Q: The target is the protein with UniProt accession O67189: METTIFQFQKTFFTKPPKERVFVLHGEEQYLIRTFLSKLKEKYGENYTVLWGDEISEEEFYTALSETSIFGGSKEKAVVIYNFGDFLKKLGRKKKEKERLIKVLRNVKSNYVFIVYDAKLQKQELSSEPLKSVASFGGIVVANRLSKERIKQLVLKKFKEKGINVENDALEYLLQLTGYNLMELKLEVEKLIDYASEKKILTLDEVKRVAFSVSENVNVFEFVDLLLLKDYEKALKVLDSLISFGIHPLQIMKILSSYALKLYTLKRLEEKGEDLNKAMESVGIKNNFLKMKFKSYLKANSKEDLKNLILSLQRIDAFSKLYFQDTVQLLRDFLTSRLEREVVKNTSHGG

The starting nanobody, numbered sequentially along its chain, is: QVQLQESGGGLVQPGGSLRLSCAASGFTFSWYEMSWVRQAPGEGREWVSMISSSGGETYYADSVKGRFTIARDNVKNTLYLLMDSLKSDDTAVYYCAREMFDWMFEQHWDHWGQGTQVTVSS

Here is the predicted structure of the unmutated complex.
């Protein structure tokens, strides 16, 4: 049996299928968590979790074969995490893999859910023991929800709270989170709290609220401001990050990563490569990030990026070699750049 | 008020066909996914089929796949279930149900019709 998590949930919680062993995998891990939460609610004390990296072979097989003697139902729901780690313990022993398949095939009283934290590739699903599980059990996939369905879910939530969100604000939020359900849930709830009295959300407000409440977002705000050469605002955001205890090496790591990607993109453009493909080759696949990187490329020449990379390398080396304060070195860098901008504007304003 | 009214049930012999209809009112029908759910005497509810809001995607329980076809007409605000090759196991009350995908990312049925009886017997 092969099915989606939505179809499986509908079937299992109304009229369960004959199969007893299921593999849960997919890109939308939150949907798997939702299913398992309902499963736990249904089975109560008969809900059992096994950790493949922690249990022995004999404990594993015993748990699969045991039935509950408590309550009105004698069946259990057995949920297995880290099954790949359990398989590594078995190693290349053909006899032990055949035993595992035999035990899984013969589960009769319990339901067994093998839970993966990612979407399995075709090769993995075609390999034992999962190939055999596909034949006598079921493969349940939690595919990514469509962007339109996620957009409607978010819009519906704002409407339930009486909040009018501008279209560009909504699109920005969806792009910012990359349509990630857990991140969207958190950011939307913060925005609802923000807009509880005025009942309207604009693009500028979403940019402020969604950005300002996350430590990682604040680091990306700093990097954005620096790469767009707004050194005055970048200094203010840097001070805020340090006051909240953000480690300066984390800031340096993110900024260096962006600078190197931008430099690589400049080189690929010089070779005549399509910018969209070039961005994907350096790991930039999200449309919002592509838009931001296009802005960074516009604001910075190849020489600007080379000089930035060299400056960051110097800051890192001085921090380690002379035990100088990374924060102060970064502040000095930004202050120097800001002073150059002030001198340039004063000379041309004349 | 949300209202769902099923019709088209009846008595049919094994191998026969029926077409169920569900008239929807009191809400914007085209915004919602819709399902058919059935309940045989003395049993719990069994999900049968679901259709996306546009009608472009359809889903079926294994017990009915290949025999049943779900469809919708968003102009007439009507949901359909075309049932072919009926079996005695298909005997049940068939309900039209509105799908709700909530903020907890859980999909459930928030409104139901009163049902229409389908009986398959020789």
């Amino acid at each position: 049996m092969e099915t989606t998590i939505f179809q499986f949930q509908k079937t299992f919680f109304t009229k369960p299928p004959k199969e007893r062993v299921f593999v849960l995998h997919g890109e939308e891990q939150y949907l798997i968590r939702t299913f398992l939460s309902k499963l736990k609610e249904k089975y109560g004390e008969n809900y059992t979790v096994l950790w493949g990296d922690e249990i022995s072979e004999e404990e594993f097989y015993t748990a699969l074969s045991e039935t509950s003697i408590f309550g009105g139902s004698k069946e259990k729901a057995v949920v297995i995490y880290n099954f790949g780690d359990f398989l590594k313990k078995l190693g290349r022993k053909k006899k032990e893999k055949e035993r595992l398949i035999k035990v899984l095939r013969n589960v009769k009283s319990n339901y067994v859910f093998i839970v993966y934290d990612a979407k399995l590739q075709k090769q993995e699903l075609s390999s034992e023991p999962l190939k055999s599980v596909a034949s006598f059990g079921g493969i349940v996939v939690a595919n990514r929800l469509s962007k339109e369905r996620i957009k409607q879910l978010v819009l519906k939530k704002f409407k339930e709270k009486g909040i009018n969100v501008e279209n560009d604000a909504l699109e920005y939020l969806l792009q910012l989170t990359g349509y990630n359900l857990m991140e969207l849930k958190l950011e939307v709830e913060k925005l609802i709290d923000y807009a509880s009295e005025k009942k309207i959300l604009t693009l500028d407000e979403v940019k402020r609220v969604a950005f300002s409440v996350s430590e990682n977002v604040n680091v990306f705000e700093f990097v954005d401001l620096l790469l767009l050469k707004d050194y005055e605002k970048a200094l203010k955001v840097l001070d805020s990050l340090i006051s909240f205890g953000i480690h300066p090496l984390q800031i340096m790591k993110i900024l260096s990563s962006y600078a190197l990607k931008l430099y690589t993109l400049k080189r690929l453009e010089e070779k005549g490569e399509d910018l969209n493909k070039a961005m994907e080759s350096v790991g930039i696949k999200n449309n919002f990030l592509k838009m931001k990187f296009k802005s960074y490329l516009k604001a910075n020449s190849k020489e600007d990026l080379k000089n930035l990379i060299l400056s960051l390398q110097r800051i890192d080396a001085f921090s380690k070699l002379y035990f100088q304060d990374t924060v102060q070195l970064l502040r000095d860098f930004l202050t120097s750049r800001l002073e150059r901008e002030v001198v340039k504007n004063t000379s041309h304003g004349g | 008020q949300v209202q769902l009214q099923e019709s088209g049930g009846g008595l049919v012999q094994p191998g026969g066909s029926l077409r169920l209809s569900c008239a929807a009112s009191g809400f914007t029908f085209s915004w919602y996914e819709m399902s058919w759910v059935r309940q045989a005497p003395g049993e719990g509810r069994e999900w049968v089929s679901m259709i996306s809001s546009s009608g472009g995607e359809t889903y079926y329980a294994d017990s009915v796949k290949g025999r049943f076809t779900i469809a919708r007409d968003n102009v007439k605000n009507t949901l359909y279930l075309l049932m072919d090759s009926l079996k005695s196991d298909d005997t049940a009350v068939y309900y039209c149900a509105r799908e709700m995908f909530d903020w907890m990312f859980e999909q459930h049925w928030d409104h139901w019709g009163q049902g229409t009886q389908v009986t398959v017997s020789s």

A: Every structure and outcome here is a computed prediction, not a laboratory measurement.

Q: What does Q107→G do in the binder's CDR3?

A: Q107 rests against target F6 and hydrogen-bonds to target R149. Predicted binding is essentially unchanged, so the parent sequence stays. Glycine only grazes target Q9 and K10, but new contacts from CDR1 and CDR2 may offset the loss.

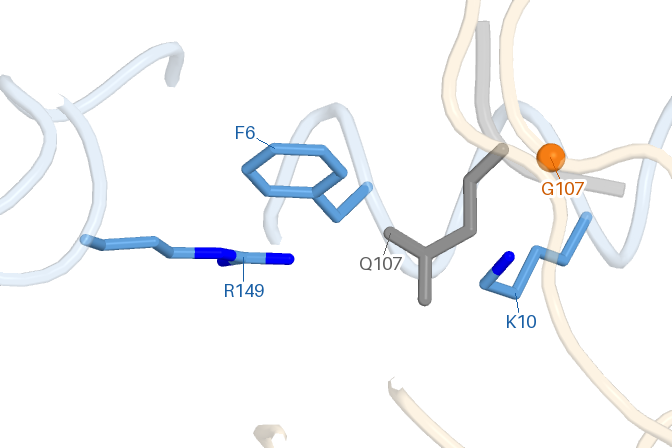
Q107→G near target F6, K10 and R149, with the old side chain gray, the new one orange and target residues blue. Here and below, any dashes link polar atoms that lie close in one sampled model; a bond that most other predictions lack is treated as absent in the text.

Q: And F105→W, in the same loop?

A: F105 lies against target Y30, L153, L181 and K185. The substitution is predicted to be neutral and is not kept. Tryptophan meets target F6, L31 and L145 instead, with a backbone hydrogen bond to Q9, apparently trading one hydrophobic patch for another.

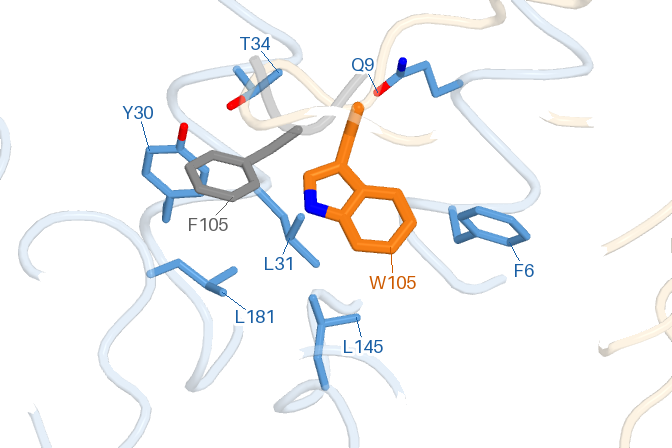
F105→W among target F6, Q9, Y30, L31, L145 and L181.

Q: What about F105→Y?

A: It replaces the same ring, beside target Y30, L153, L181 and K185. Predicted affinity decreases sharply. The binder has no reliable placement, so contacts cannot explain this, though burying a hydroxyl among nonpolar groups may be costly.

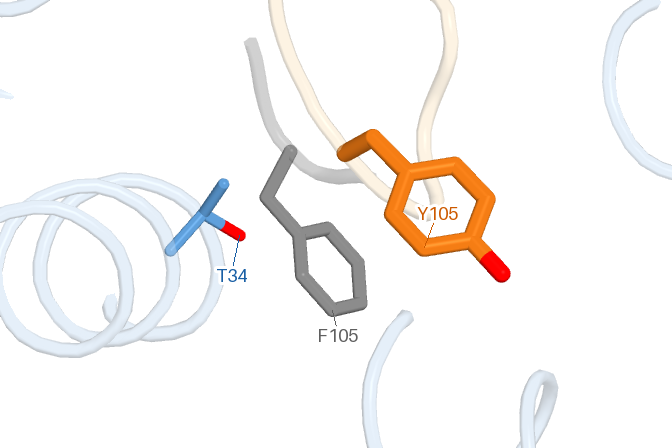
F105→Y near target T34, with the old binder overlaid on the new pose.

Q: How does Q107→A fare?

A: This again removes the glutamine touching target F6 and R149. It is predicted to stabilize the complex, and the mutant becomes the parent sequence. The binder shifts: alanine nestles against target F6 and K10, its backbone hydrogen-bonds to target Q9, and CDR1 reaches target E148, R149 and Q152. A methyl group probably permits a closer approach than glutamine while offering packing that glycine lacks.

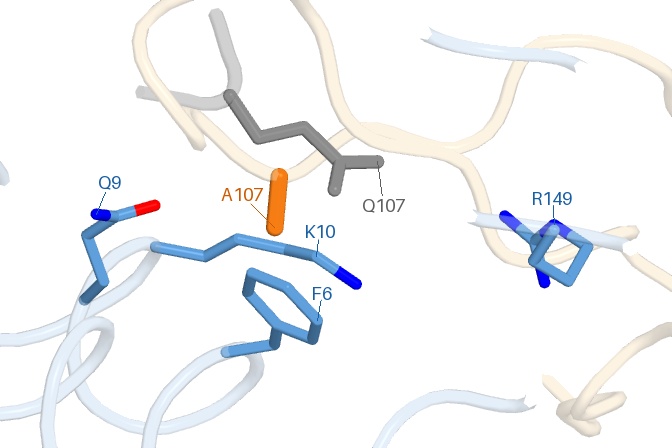
Q107→A with target F6, Q9, K10 and R149.

Q: What happens with Y32→W in CDR1?

A: Y32 now leans on target R149. The substitution is predicted to be strongly deleterious. No dependable pose emerges, so it is only a guess that the larger ring does not fit.

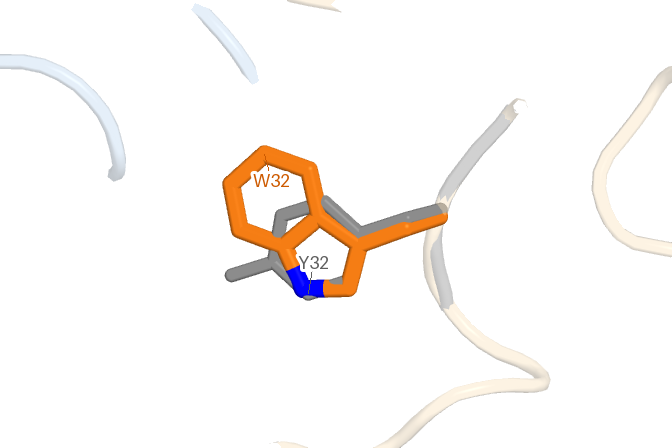
Y32→W, with the old binder superimposed on the new pose.

Q: And Y59→W in CDR2?

A: Y59 covers target strand residues T3, T4 and V141 and hydrogen-bonds to target N143. Predicted binding is reduced. Tryptophan keeps the packing but loses that bond. Although binder E57 picks up target N143, the tyrosine hydroxyl seems to suit this spot better.

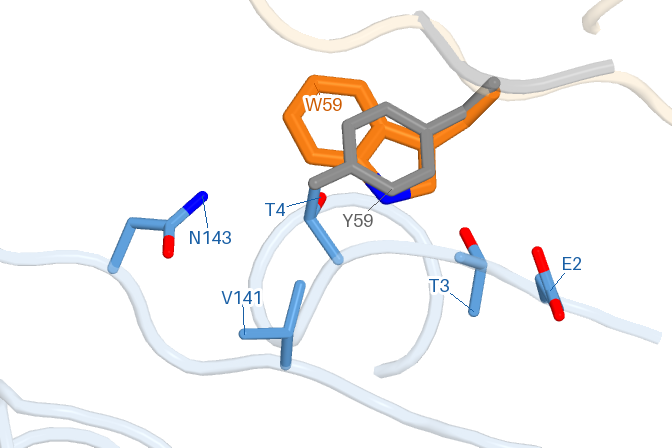
Y59→W beside target T3, T4, V141 and N143.

Q: What does W31→Q do in CDR1?

A: W31 lies along target helix residues E148 and Q152. The change is predicted to destabilize the complex. Glutamine touches target S146 and E148 and gains a backbone hydrogen bond to S146, but leaves Q152. Binder Y59 also loses target V141 and N143. The broad ring probably covers this helix better.

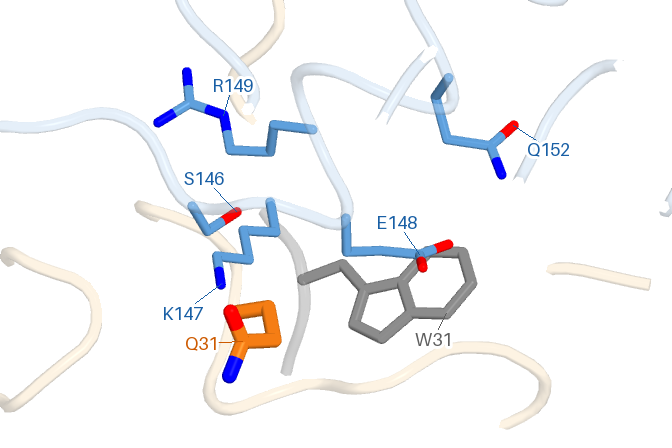
W31→Q with target S146, E148 and Q152.

Q: What about M50→E + F101→W, in CDR2 and CDR3?

A: M50 touches target T4, while F101 sits among target F6, L145, R149 and L153. Predicted affinity increases greatly, and both substitutions enter the parent sequence. E50 hydrogen-bonds to target T4 and Q7, and binder S35 also bonds to Q7. W101 settles against target I5, F6, L31 and L145. Added polar bonds and a larger hydrophobic surface plausibly outweigh the lost salt bridge from binder E99 to target K10, but neither substitution can be credited alone.

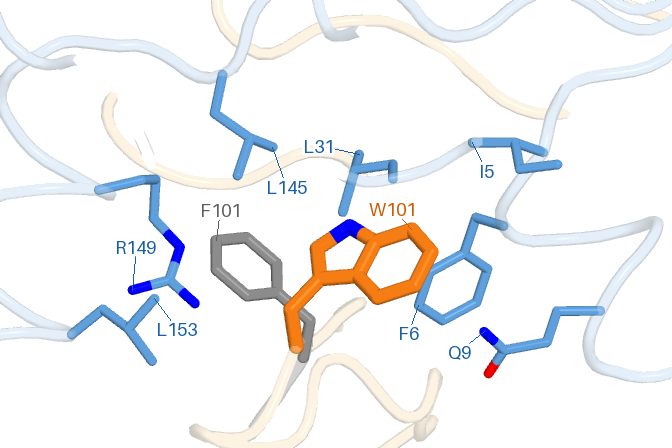
F101→W among target I5, F6, L31, L145, R149 and L153.

Q: How does M100→S + W101→F fare in CDR3?

A: M100 only brushes target F6 and R149, whereas W101 contacts target I5, F6, L31 and L145. The pair is predicted to destabilize the complex severely, and the binder cannot be placed reliably. Smaller side chains might deprive the loop of support, but earlier parent sequences tolerate F101, so the cause is unresolved.

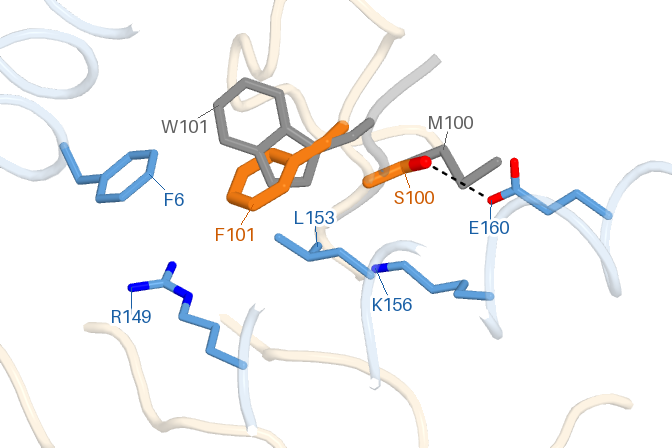
M100→S + W101→F near target F6, R149 and L153, with the old binder overlaid on the new pose.

Q: And M104→W + H108→F, also in CDR3?

A: M104 just reaches target K185, and H108 skims target F6 and K10. Predicted affinity decreases. W104 presses against target K185, while F108 remains peripheral. Binder S35 and E50 lose their hydrogen bonds to target Q7, which may cost more than the added packing returns.

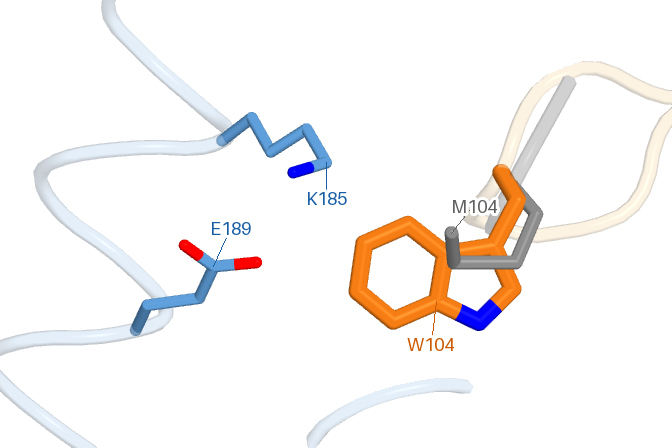
M104→W beside target K185 and E189.

Q: What about M104→E + H108→Y?

A: These replace the same light contacts with target K185, F6 and K10. Predicted binding is slightly improved, and this mutant becomes the parent sequence. E104 forms a salt bridge with target K185 and a backbone hydrogen bond to target K38, while Y108 hydrogen-bonds to target K156. Polar partners seem to suit these lysines, although repulsion between E104 and target E189 may limit the gain. Each substitution's share is unknown.

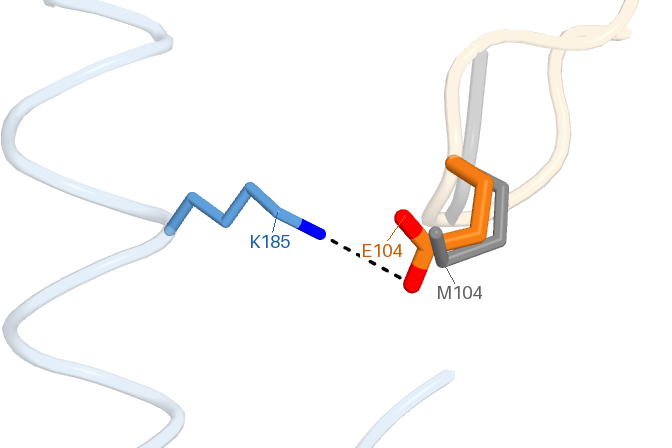
M104→E beside target K185.

Q: What does E99→I do in CDR3?

A: E99 touches target F6, hydrogen-bonds to target Q7 and has a backbone hydrogen bond with target R149. The substitution is predicted to be highly deleterious. Isoleucine retains the F6 and R149 contacts, but target Q7 loses its bonds to binder positions 35, 50 and 99. A nonpolar side chain here probably disrupts the whole polar network.

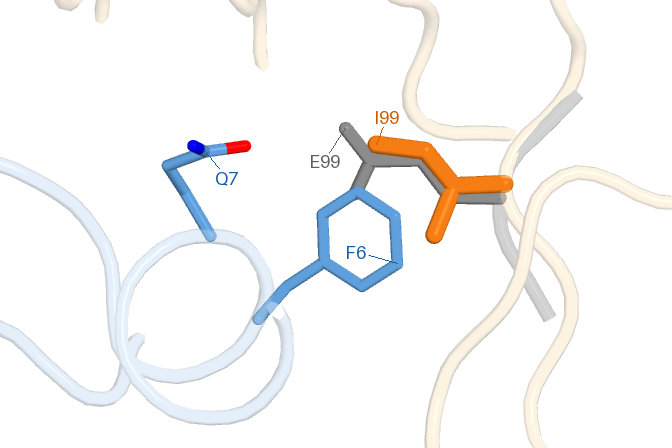
E99→I with target F6 and Q7.

Q: And D102→S + Y108→H, in that loop too?

A: D102 scarcely meets target L153, and Y108 hydrogen-bonds to target K156. Predicted binding is greatly reduced, with no trustworthy pose to inspect. Earlier parent sequences carry H108, so the aspartate may matter, perhaps for loop shape, but no mutant isolates it.

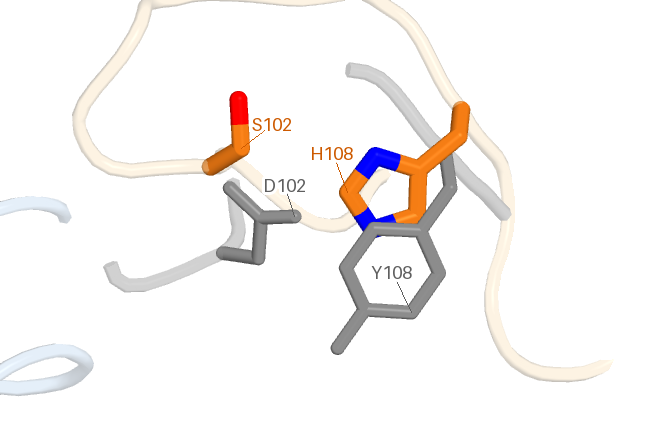
D102→S + Y108→H, with the old binder superimposed on the new pose.

Q: How does M100→W + W101→I fare?

A: M100 lightly touches target F6 and R149, and W101 spans target I5, F6, L31 and L145. The pair is predicted to be deleterious, so the parent sequence stands. W100 gains target Q152, L153 and K156, but I101 reaches only target F6 and L31. The new packing may not make up for thinner coverage of the hydrophobic patch.

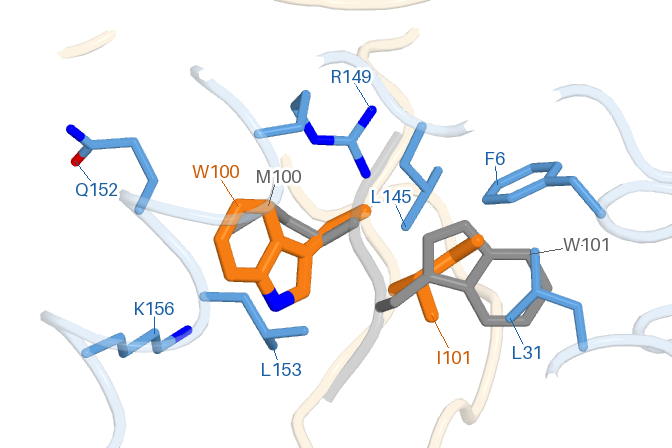
M100→W + W101→I among target F6, L31, L145, Q152, L153 and K156.

Q: Which sequence ranks highest, and what does this target want from a binder?

A: The best carries M50→E + F101→W + M104→E + Q107→A + H108→Y, and its predicted binding is greatly improved over the start: QVQLQESGGGLVQPGGSLRLSCAASGFTFSWYEMSWVRQAPGEGREWVSEISSSGGETYYADSVKGRFTIARDNVKNTLYLLMDSLKSDDTAVYYCAREMWDWEFEAYWDHWGQGTQVTVSS

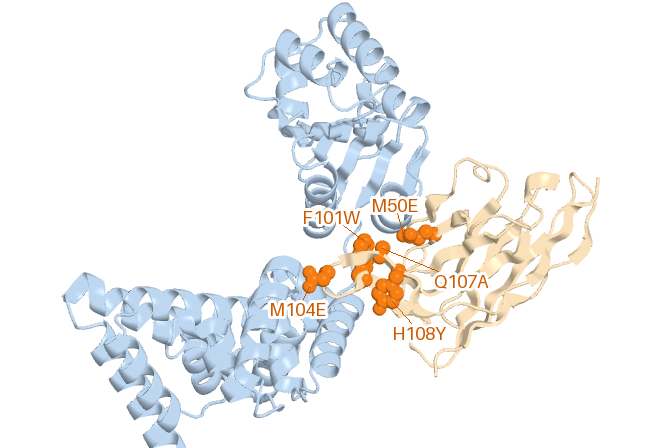
The whole complex, with the target pale blue, the binder pale orange and side chains that differ from the start as orange spheres.

A: The predictions favor large aromatics in CDR3 against the target's hydrophobic surface. Binder W101 covers target I5, F6, L31 and L145, and binder F105 meets target Y30, L31, L153 and L181. Binder W103, never varied, lies against target L153, V154 and V188. At binder position 107, alanine does better than glutamine or glycine.

Around this core, they favor matched polar groups: binder S35, E50 and E99 around target Q7, and binder Y59 at target N143. Binder E33, E104 and E106 pair with target R149, K185 and K38, respectively. In CDR1, W31 and Y32 suit the target helix bearing E148, R149 and Q152.

They disfavor isoleucine at binder position 99, tyrosine at 105, glutamine at 31 and tryptophan at 32 or 59. Shrinking binder W101, replacing D102 or placing nonpolar aromatics at 104 and 108 also looks risky, though that evidence comes only from paired substitutions.